Mutating a minibinder against a Streptomyces DUF403 protein

Our target is a DUF403 domain-containing protein from Streptomyces, possibly just one domain of it: MGEDGYRLLGRHRQERGTALGALADLVCSTAREADRLHGKLRRHAAHVRDRLDDTLNPRVDPALIPACGLLTSTGHTTDLHAARFAQQMNQLTLVLESYQAAVRRTGV

Our starting design is a minibinder of 91 residues: PSLDEEIQEEAEKVALKMVKNAVEMMKGMSPEDVVDEVESVARVPMQLPKILRELAKEVKKVKPEAAEDAEEIVEKAIEEYEKEKKKAEEQ

The site is mostly helical. It offers nonpolar side chains such as Ala19, Leu26, Leu80, Leu94 and Val95, polar ones such as Ser29, Gln87 and Gln91, and charged ones including Glu33, Arg84 and Arg105. The binder meets it mainly with its first two helices. The structures I describe are computed, and every effect on binding comes from calculation rather than experiment. Each round mutates the best binder so far, the working design, and is judged against it.

Round 1. We begin with p.Arg43Lys, p.Val44His and p.Met46Ile, around the end of helix 2. Arg43 forms a salt bridge with target Glu33 and lies against target Arg36, despite their like charges. Val44 grazes the target's Leu26, Ser29, Thr30 and Gln88, while Met46, in a loop, rests on its Ala22 and Leu26. Predicted binding is weaker. His44 settles against target Leu26, Ser29 and Thr30, hydrogen bonding to the serine, and Ile46 adds target Leu23. But Lys43 holds no lasting contact, and binder Asp4 and Asp33 lose their packing. The missing salt bridge may outweigh the gains, though we cannot separate the mutations.

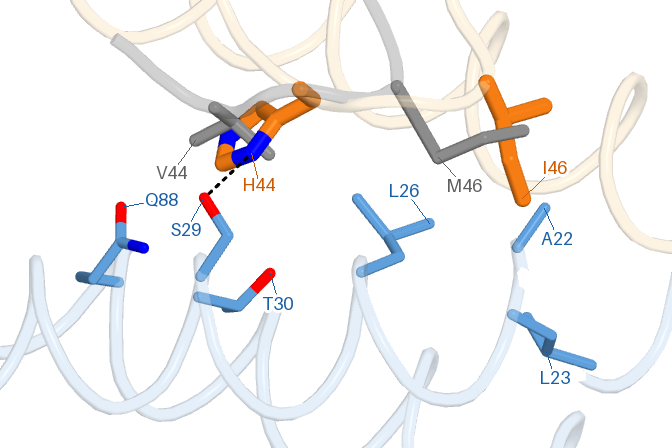
The p.Val44His and p.Met46Ile sites near target Ala22, Leu23, Leu26, Ser29 and Thr30, with old side chains gray, new ones orange and target residues blue. Throughout, dashed lines are the polar contacts of just the one model drawn; the description keeps to bonds found in a majority of the models.

Round 2. Still on the starting design, we take p.Asp36Asn, p.Glu37Phe and p.Ser40Lys, all in helix 2. Asp36 brushes target Arg84, Glu37 makes a salt bridge with it, and Ser40 hydrogen bonds to target Glu33. The combination is predicted to destabilize the complex greatly. The binder can no longer be placed reliably, so there are no new contacts to read. Removing the acidic groups beside an arginine is a plausible cause.

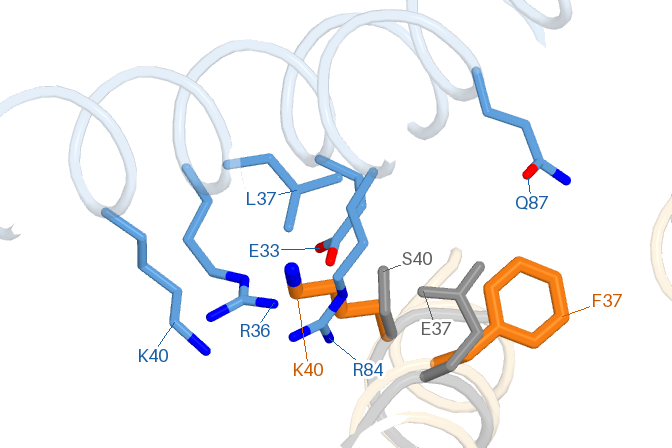
The p.Ser40Lys and p.Glu37Phe mutations, laid onto the earlier design's pose, near target Glu33, Arg36, Lys40 and Arg84.

Round 3. Over in helix 1, p.Glu6Gln replaces a glutamate that pairs with target Arg105. Predicted binding is essentially unchanged. Gln6 hydrogen bonds to the same arginine, which suggests that a neutral polar partner serves about as well as a charged one here. We keep Glu6.

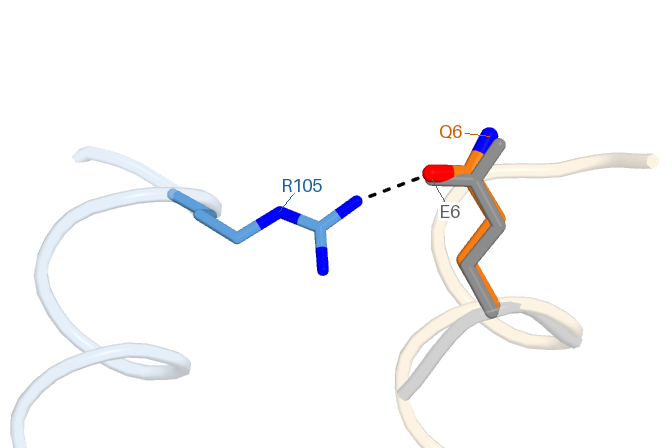
The p.Glu6Gln mutation beside target Arg105.

Round 4. One turn along, p.Glu10Gln makes the same swap at a residue that only skims target Ser98. The predicted effect is neutral. Gln10 skims the serine too, and with so light a contact, the charge probably matters little. Glu10 stays.

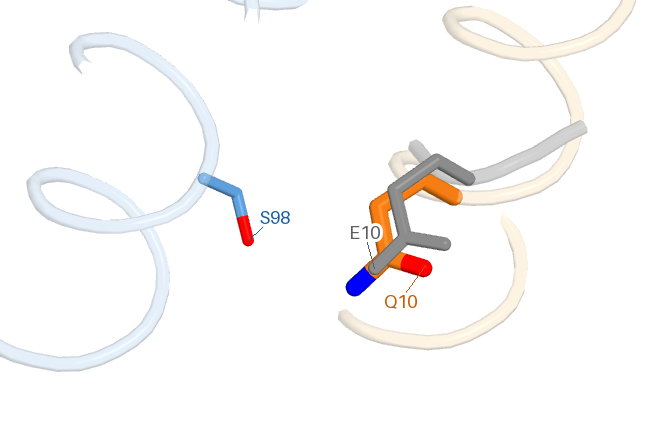
The p.Glu10Gln mutation beside target Ser98.

Round 5. Now consider p.Ile7Trp. Ile7, in helix 1, nestles against the target's Ala19 and Ala102. This mutation is predicted to diminish binding sharply, and the bound arrangement becomes uncertain. Alanines let a neighboring helix come close, so I suspect the large indole ring has too little room.

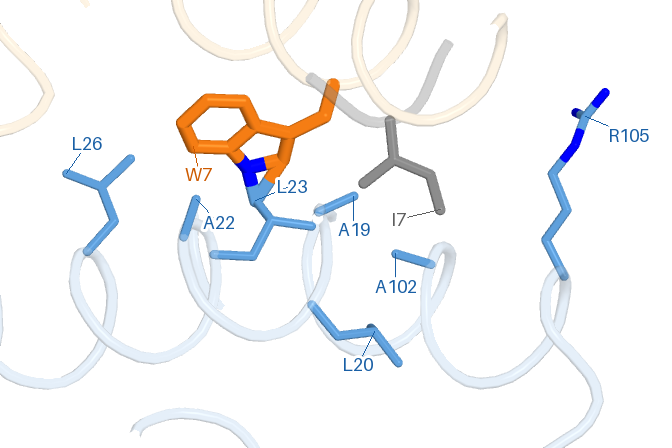
The p.Ile7Trp mutation among target Ala19, Leu23, Ala102 and Arg105.

Round 6. Here we combine p.Leu3Phe, p.Met18Thr and p.Glu37Asn. Leu3 leans on target Arg105 and Thr106. Met18 lies against target Gln91 and hydrogen bonds to it through the backbone, and Glu37 has its bridge to target Arg84. The predicted effect is strongly negative, with no trustworthy placement of the binder. A bulkier ring, a shorter branched side chain and a lost charge could each contribute.

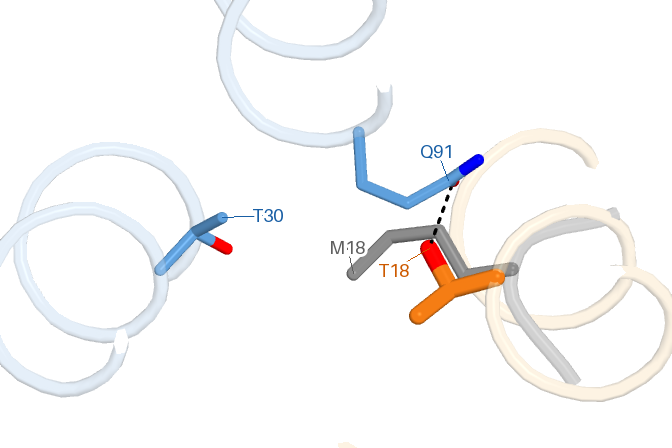
The p.Met18Thr mutation near target Thr30 and Gln91.

Round 7. Next is p.Asp4Tyr, near the start of helix 1. Asp4 sits against target Ala19 and hydrogen bonds to its backbone. Predicted binding is far weaker, and the model finds no convincing way to dock the binder. A short carboxylate suits an exposed backbone amide, and tyrosine probably cannot reproduce that close geometry.

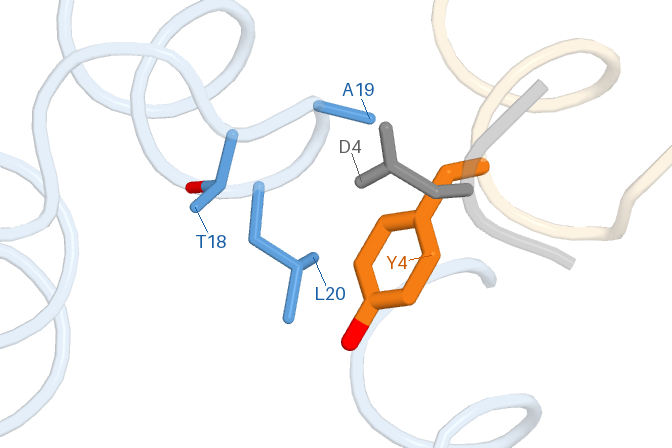
The p.Asp4Tyr mutation near target Thr18, Ala19 and Leu20.

Round 8. With p.Glu37Trp, we change only the salt-bridge partner of target Arg84. This is predicted to destabilize the complex severely, leaving its geometry unresolved. Aromatic rings can stack on arginine, but here that apparently does not make up for the lost charge pair, and the extra bulk may also get in the way.

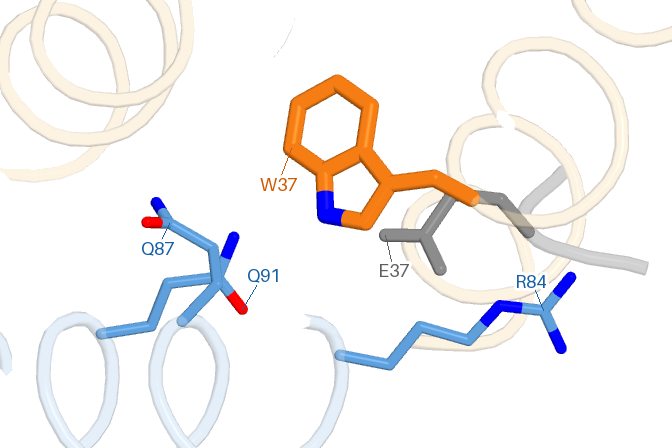
The p.Glu37Trp mutation near target Arg84, Gln87 and Gln91.

Round 9. This round brings p.Leu3Asp, p.Val44Ala and p.Met46Trp. Recall that Leu3 rests on target Arg105 and Thr106, Val44 lightly meets the patch around target Ser29, and Met46 covers target Ala22 and Leu26. Together they are predicted to diminish binding greatly, and no dependable complex emerges. Lost nonpolar surface at positions 3 and 44, or crowding at 46, could be responsible.

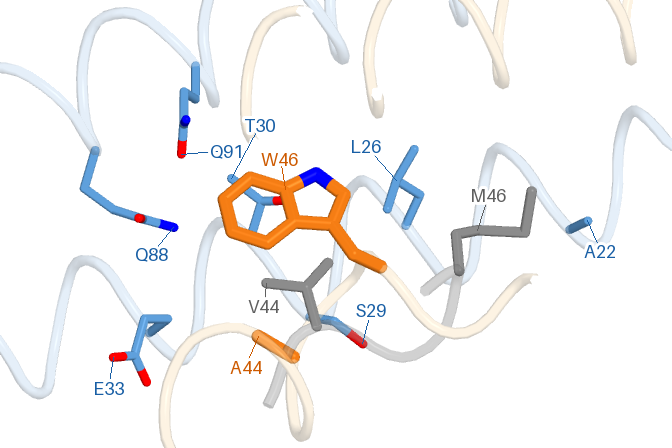
The p.Val44Ala and p.Met46Trp mutations near target Ala22, Leu26, Ser29 and Thr30.

Round 10. In the middle of helix 1, p.Val14Gly removes a side chain that sits against target Leu94 and Val95. Predicted binding is much weaker, and the binder's position is in doubt. Glycine likely costs us twice, by emptying a hydrophobic contact and by loosening the helix.

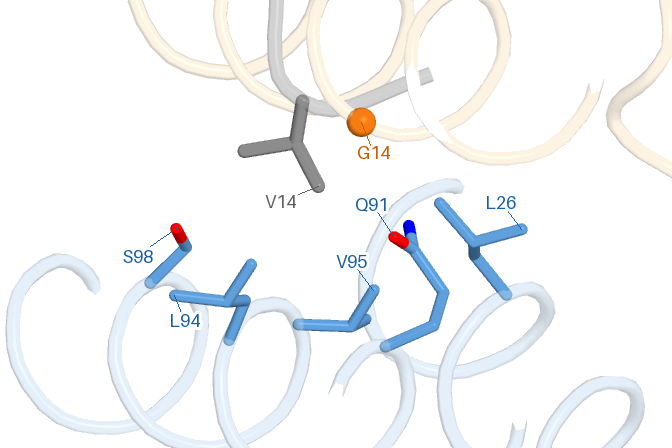
The p.Val14Gly mutation near target Leu26, Gln91, Leu94 and Val95.

Round 11. We turn to p.Ala22Ser, p.Asp36Glu and p.Ala88Glu. Ala22, in helix 1, just reaches target Gln87 and Gln91, Asp36 brushes target Arg84, and Ala88, in helix 4, has no regular partner on the target. The set is predicted to stabilize the complex, and it becomes the working design. Glu36 forms salt bridges with target Lys40 and Arg84, and binder Asn21 gains a hydrogen bond to target Gln91. Ser22 remains a glancing contact, and Glu88 stays clear of the target. The longer reach of glutamate is the most likely explanation, although it is never tested alone.

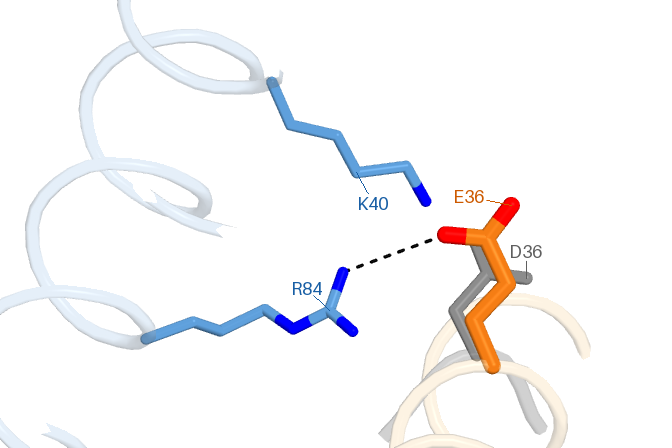
The p.Asp36Glu mutation with target Lys40 and Arg84.

Round 12. On this new background come p.Asp4Phe, p.Ile7Val and p.Lys17Glu. Asp4 holds the backbone of target Ala19, Ile7 fits against that alanine and target Ala102, and Lys17 lies along target Leu94. The predicted effect is negative and large, with the docking left unsettled. As in round 7, a ring at position 4 gives up the carboxylate, which may be enough, but trimming Ile7 or reversing the charge at 17 could also matter.

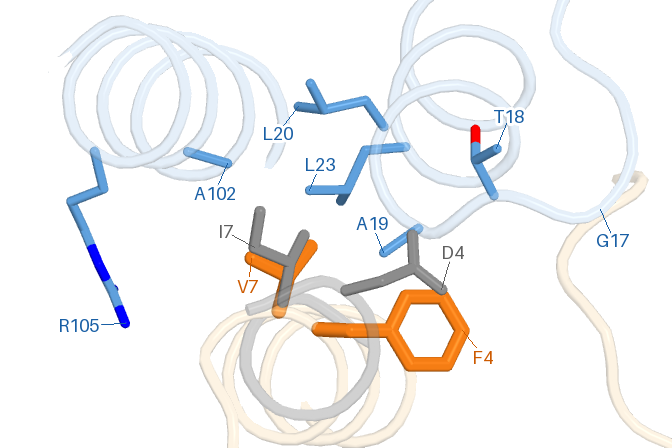
The p.Ile7Val and p.Asp4Phe mutations near target Thr18, Ala19, Leu20 and Ala102.

Round 13. We revisit p.Glu37Phe, this time alone, replacing the glutamate bridged to target Arg84. Predicted binding is far weaker, and the calculation cannot settle on a complex. Even with Glu36 available to that arginine, position 37 seems to need its own acid, a reading that fits the tryptophan and asparagine variants too.

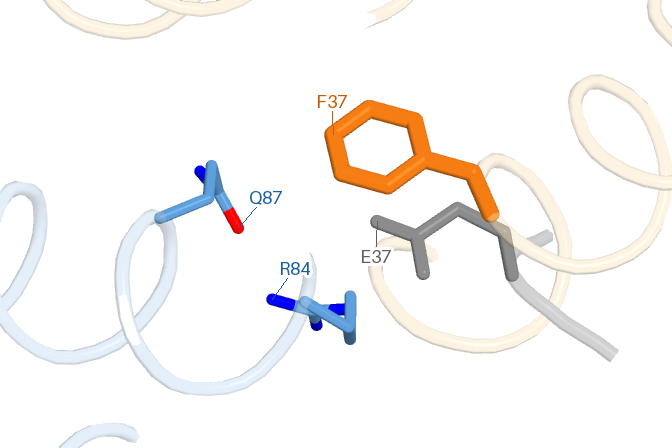
The p.Glu37Phe mutation near target Arg84 and Gln87.

Round 14. At the far end of the chain, p.Glu90Lys reverses a charge in helix 4 that makes no sustained contact with the target. Predicted binding stays about level. Lys90 finds no partner either, presumably because it is too far from the site, and we retain Glu90.

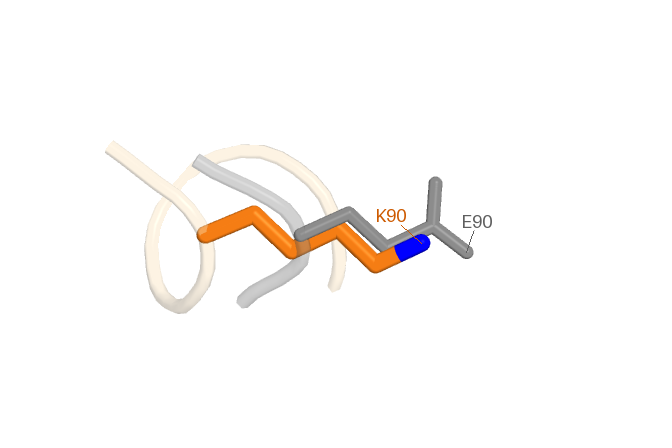
The p.Glu90Lys mutation, with no target residue near enough to draw.

Round 15. Another charge reversal, p.Asp33Lys, falls in helix 2, where Asp33 rests against target Leu80. It is predicted to destabilize the complex substantially, and no credible binding mode remains. The packing contact alone does not explain this. Target Arg84 is nearby, however, so a positive side chain may be repelled.

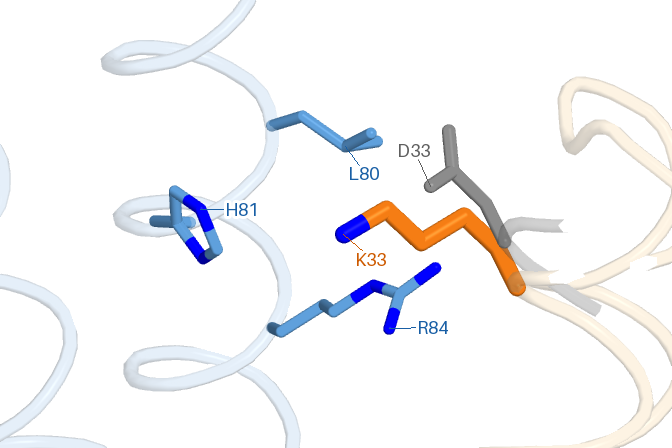
The p.Asp33Lys mutation near target Leu80, His81 and Arg84.

Round 16. Now p.Arg43Gln, by itself, replaces the arginine that bridges to target Glu33 and lies against target Arg36. The mutation is predicted to diminish binding steeply, and the binder has no well-defined seat. Glutamine lacks the charge, while lysine in round 1 keeps it and still loses the contact. I infer that arginine's reach and broad guanidinium group matter along with its charge.

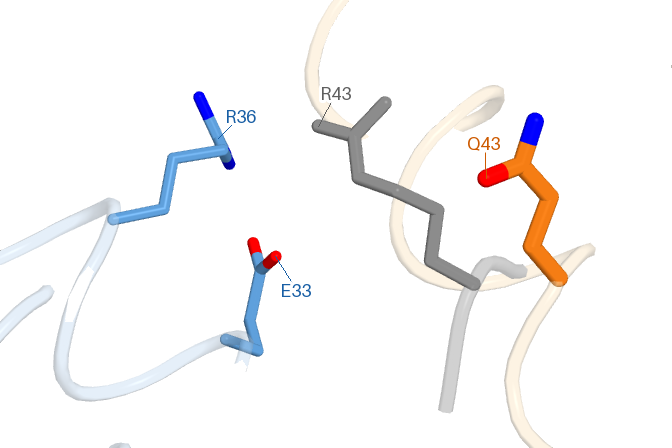
The p.Arg43Gln mutation near target Glu33 and Arg36.

Round 17. Consider p.Pro45Ala, at the end of helix 2, where the proline in the working design only grazes target Leu26. This mutation is predicted to boost binding, and we carry it forward. Ala45 has no persistent target contact, so the changes lie elsewhere. Binder Glu10 now packs against target Ser98 and hydrogen bonds to it, and binder Ala11 meets target Leu23. Meanwhile, binder Met18 and Asn21 lose their hydrogen bonds to target Gln91, and binder Met46 leaves target Leu26. Releasing proline's backbone constraint may let the binder reseat itself.

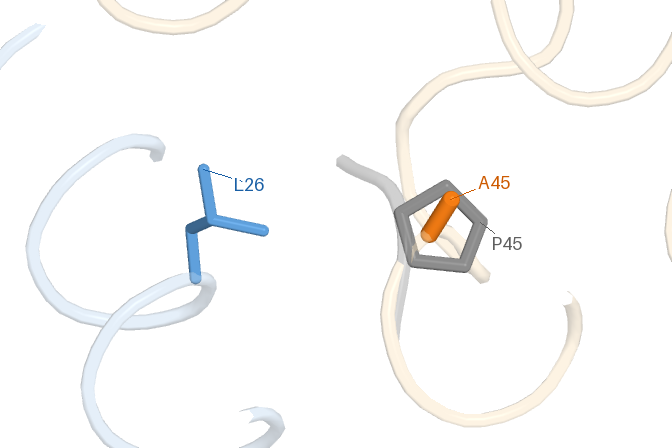
The p.Pro45Ala mutation near target Leu26.

The best design overall carries p.Ala22Ser, p.Asp36Glu, p.Pro45Ala and p.Ala88Glu. Its predicted binding is much stronger than the starting design's, and its interface is modelled with confidence. Here is its sequence: PSLDEEIQEEAEKVALKMVKNSVEMMKGMSPEDVVEEVESVARVAMQLPKILRELAKEVKKVKPEAAEDAEEIVEKAIEEYEKEKKKEEEQ

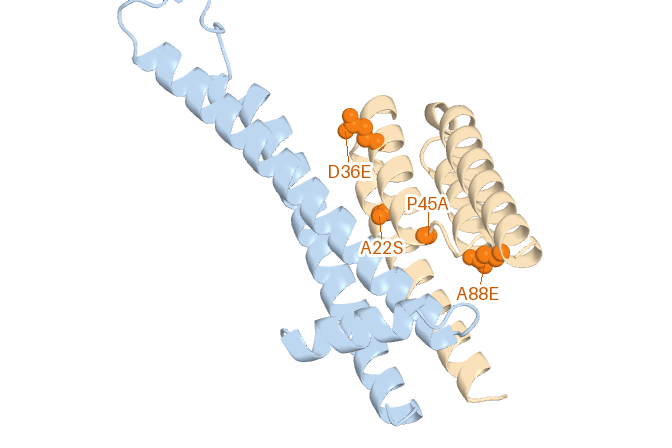
The whole final complex, with the target pale blue, the binder pale orange and side chains that differ from the start as orange spheres.

So what does this target want? Along helix 1, the predictions favor a short acid at position 4 for the backbone of target Ala19, and moderately sized hydrophobic residues: Ile7 against target Ala19 and Ala102, and Val14 against target Val95. Binder Leu3, Met18, Met25, Met29 and Leu48 add packing in the final model, though none is tested alone. Positions 6 and 10 accept glutamate or glutamine on the starting background.

Along helix 2, the predictions favor complementary charge: Asp33, Glu36 and Glu37 facing the region of target Lys40, Leu80 and Arg84, and Arg43 paired with target Glu33. They also prefer alanine to proline at 45. What they tell us to avoid is an aromatic ring at 4, 7 or 37, glycine at 14, lysine at 33, and giving up the arginine at 43.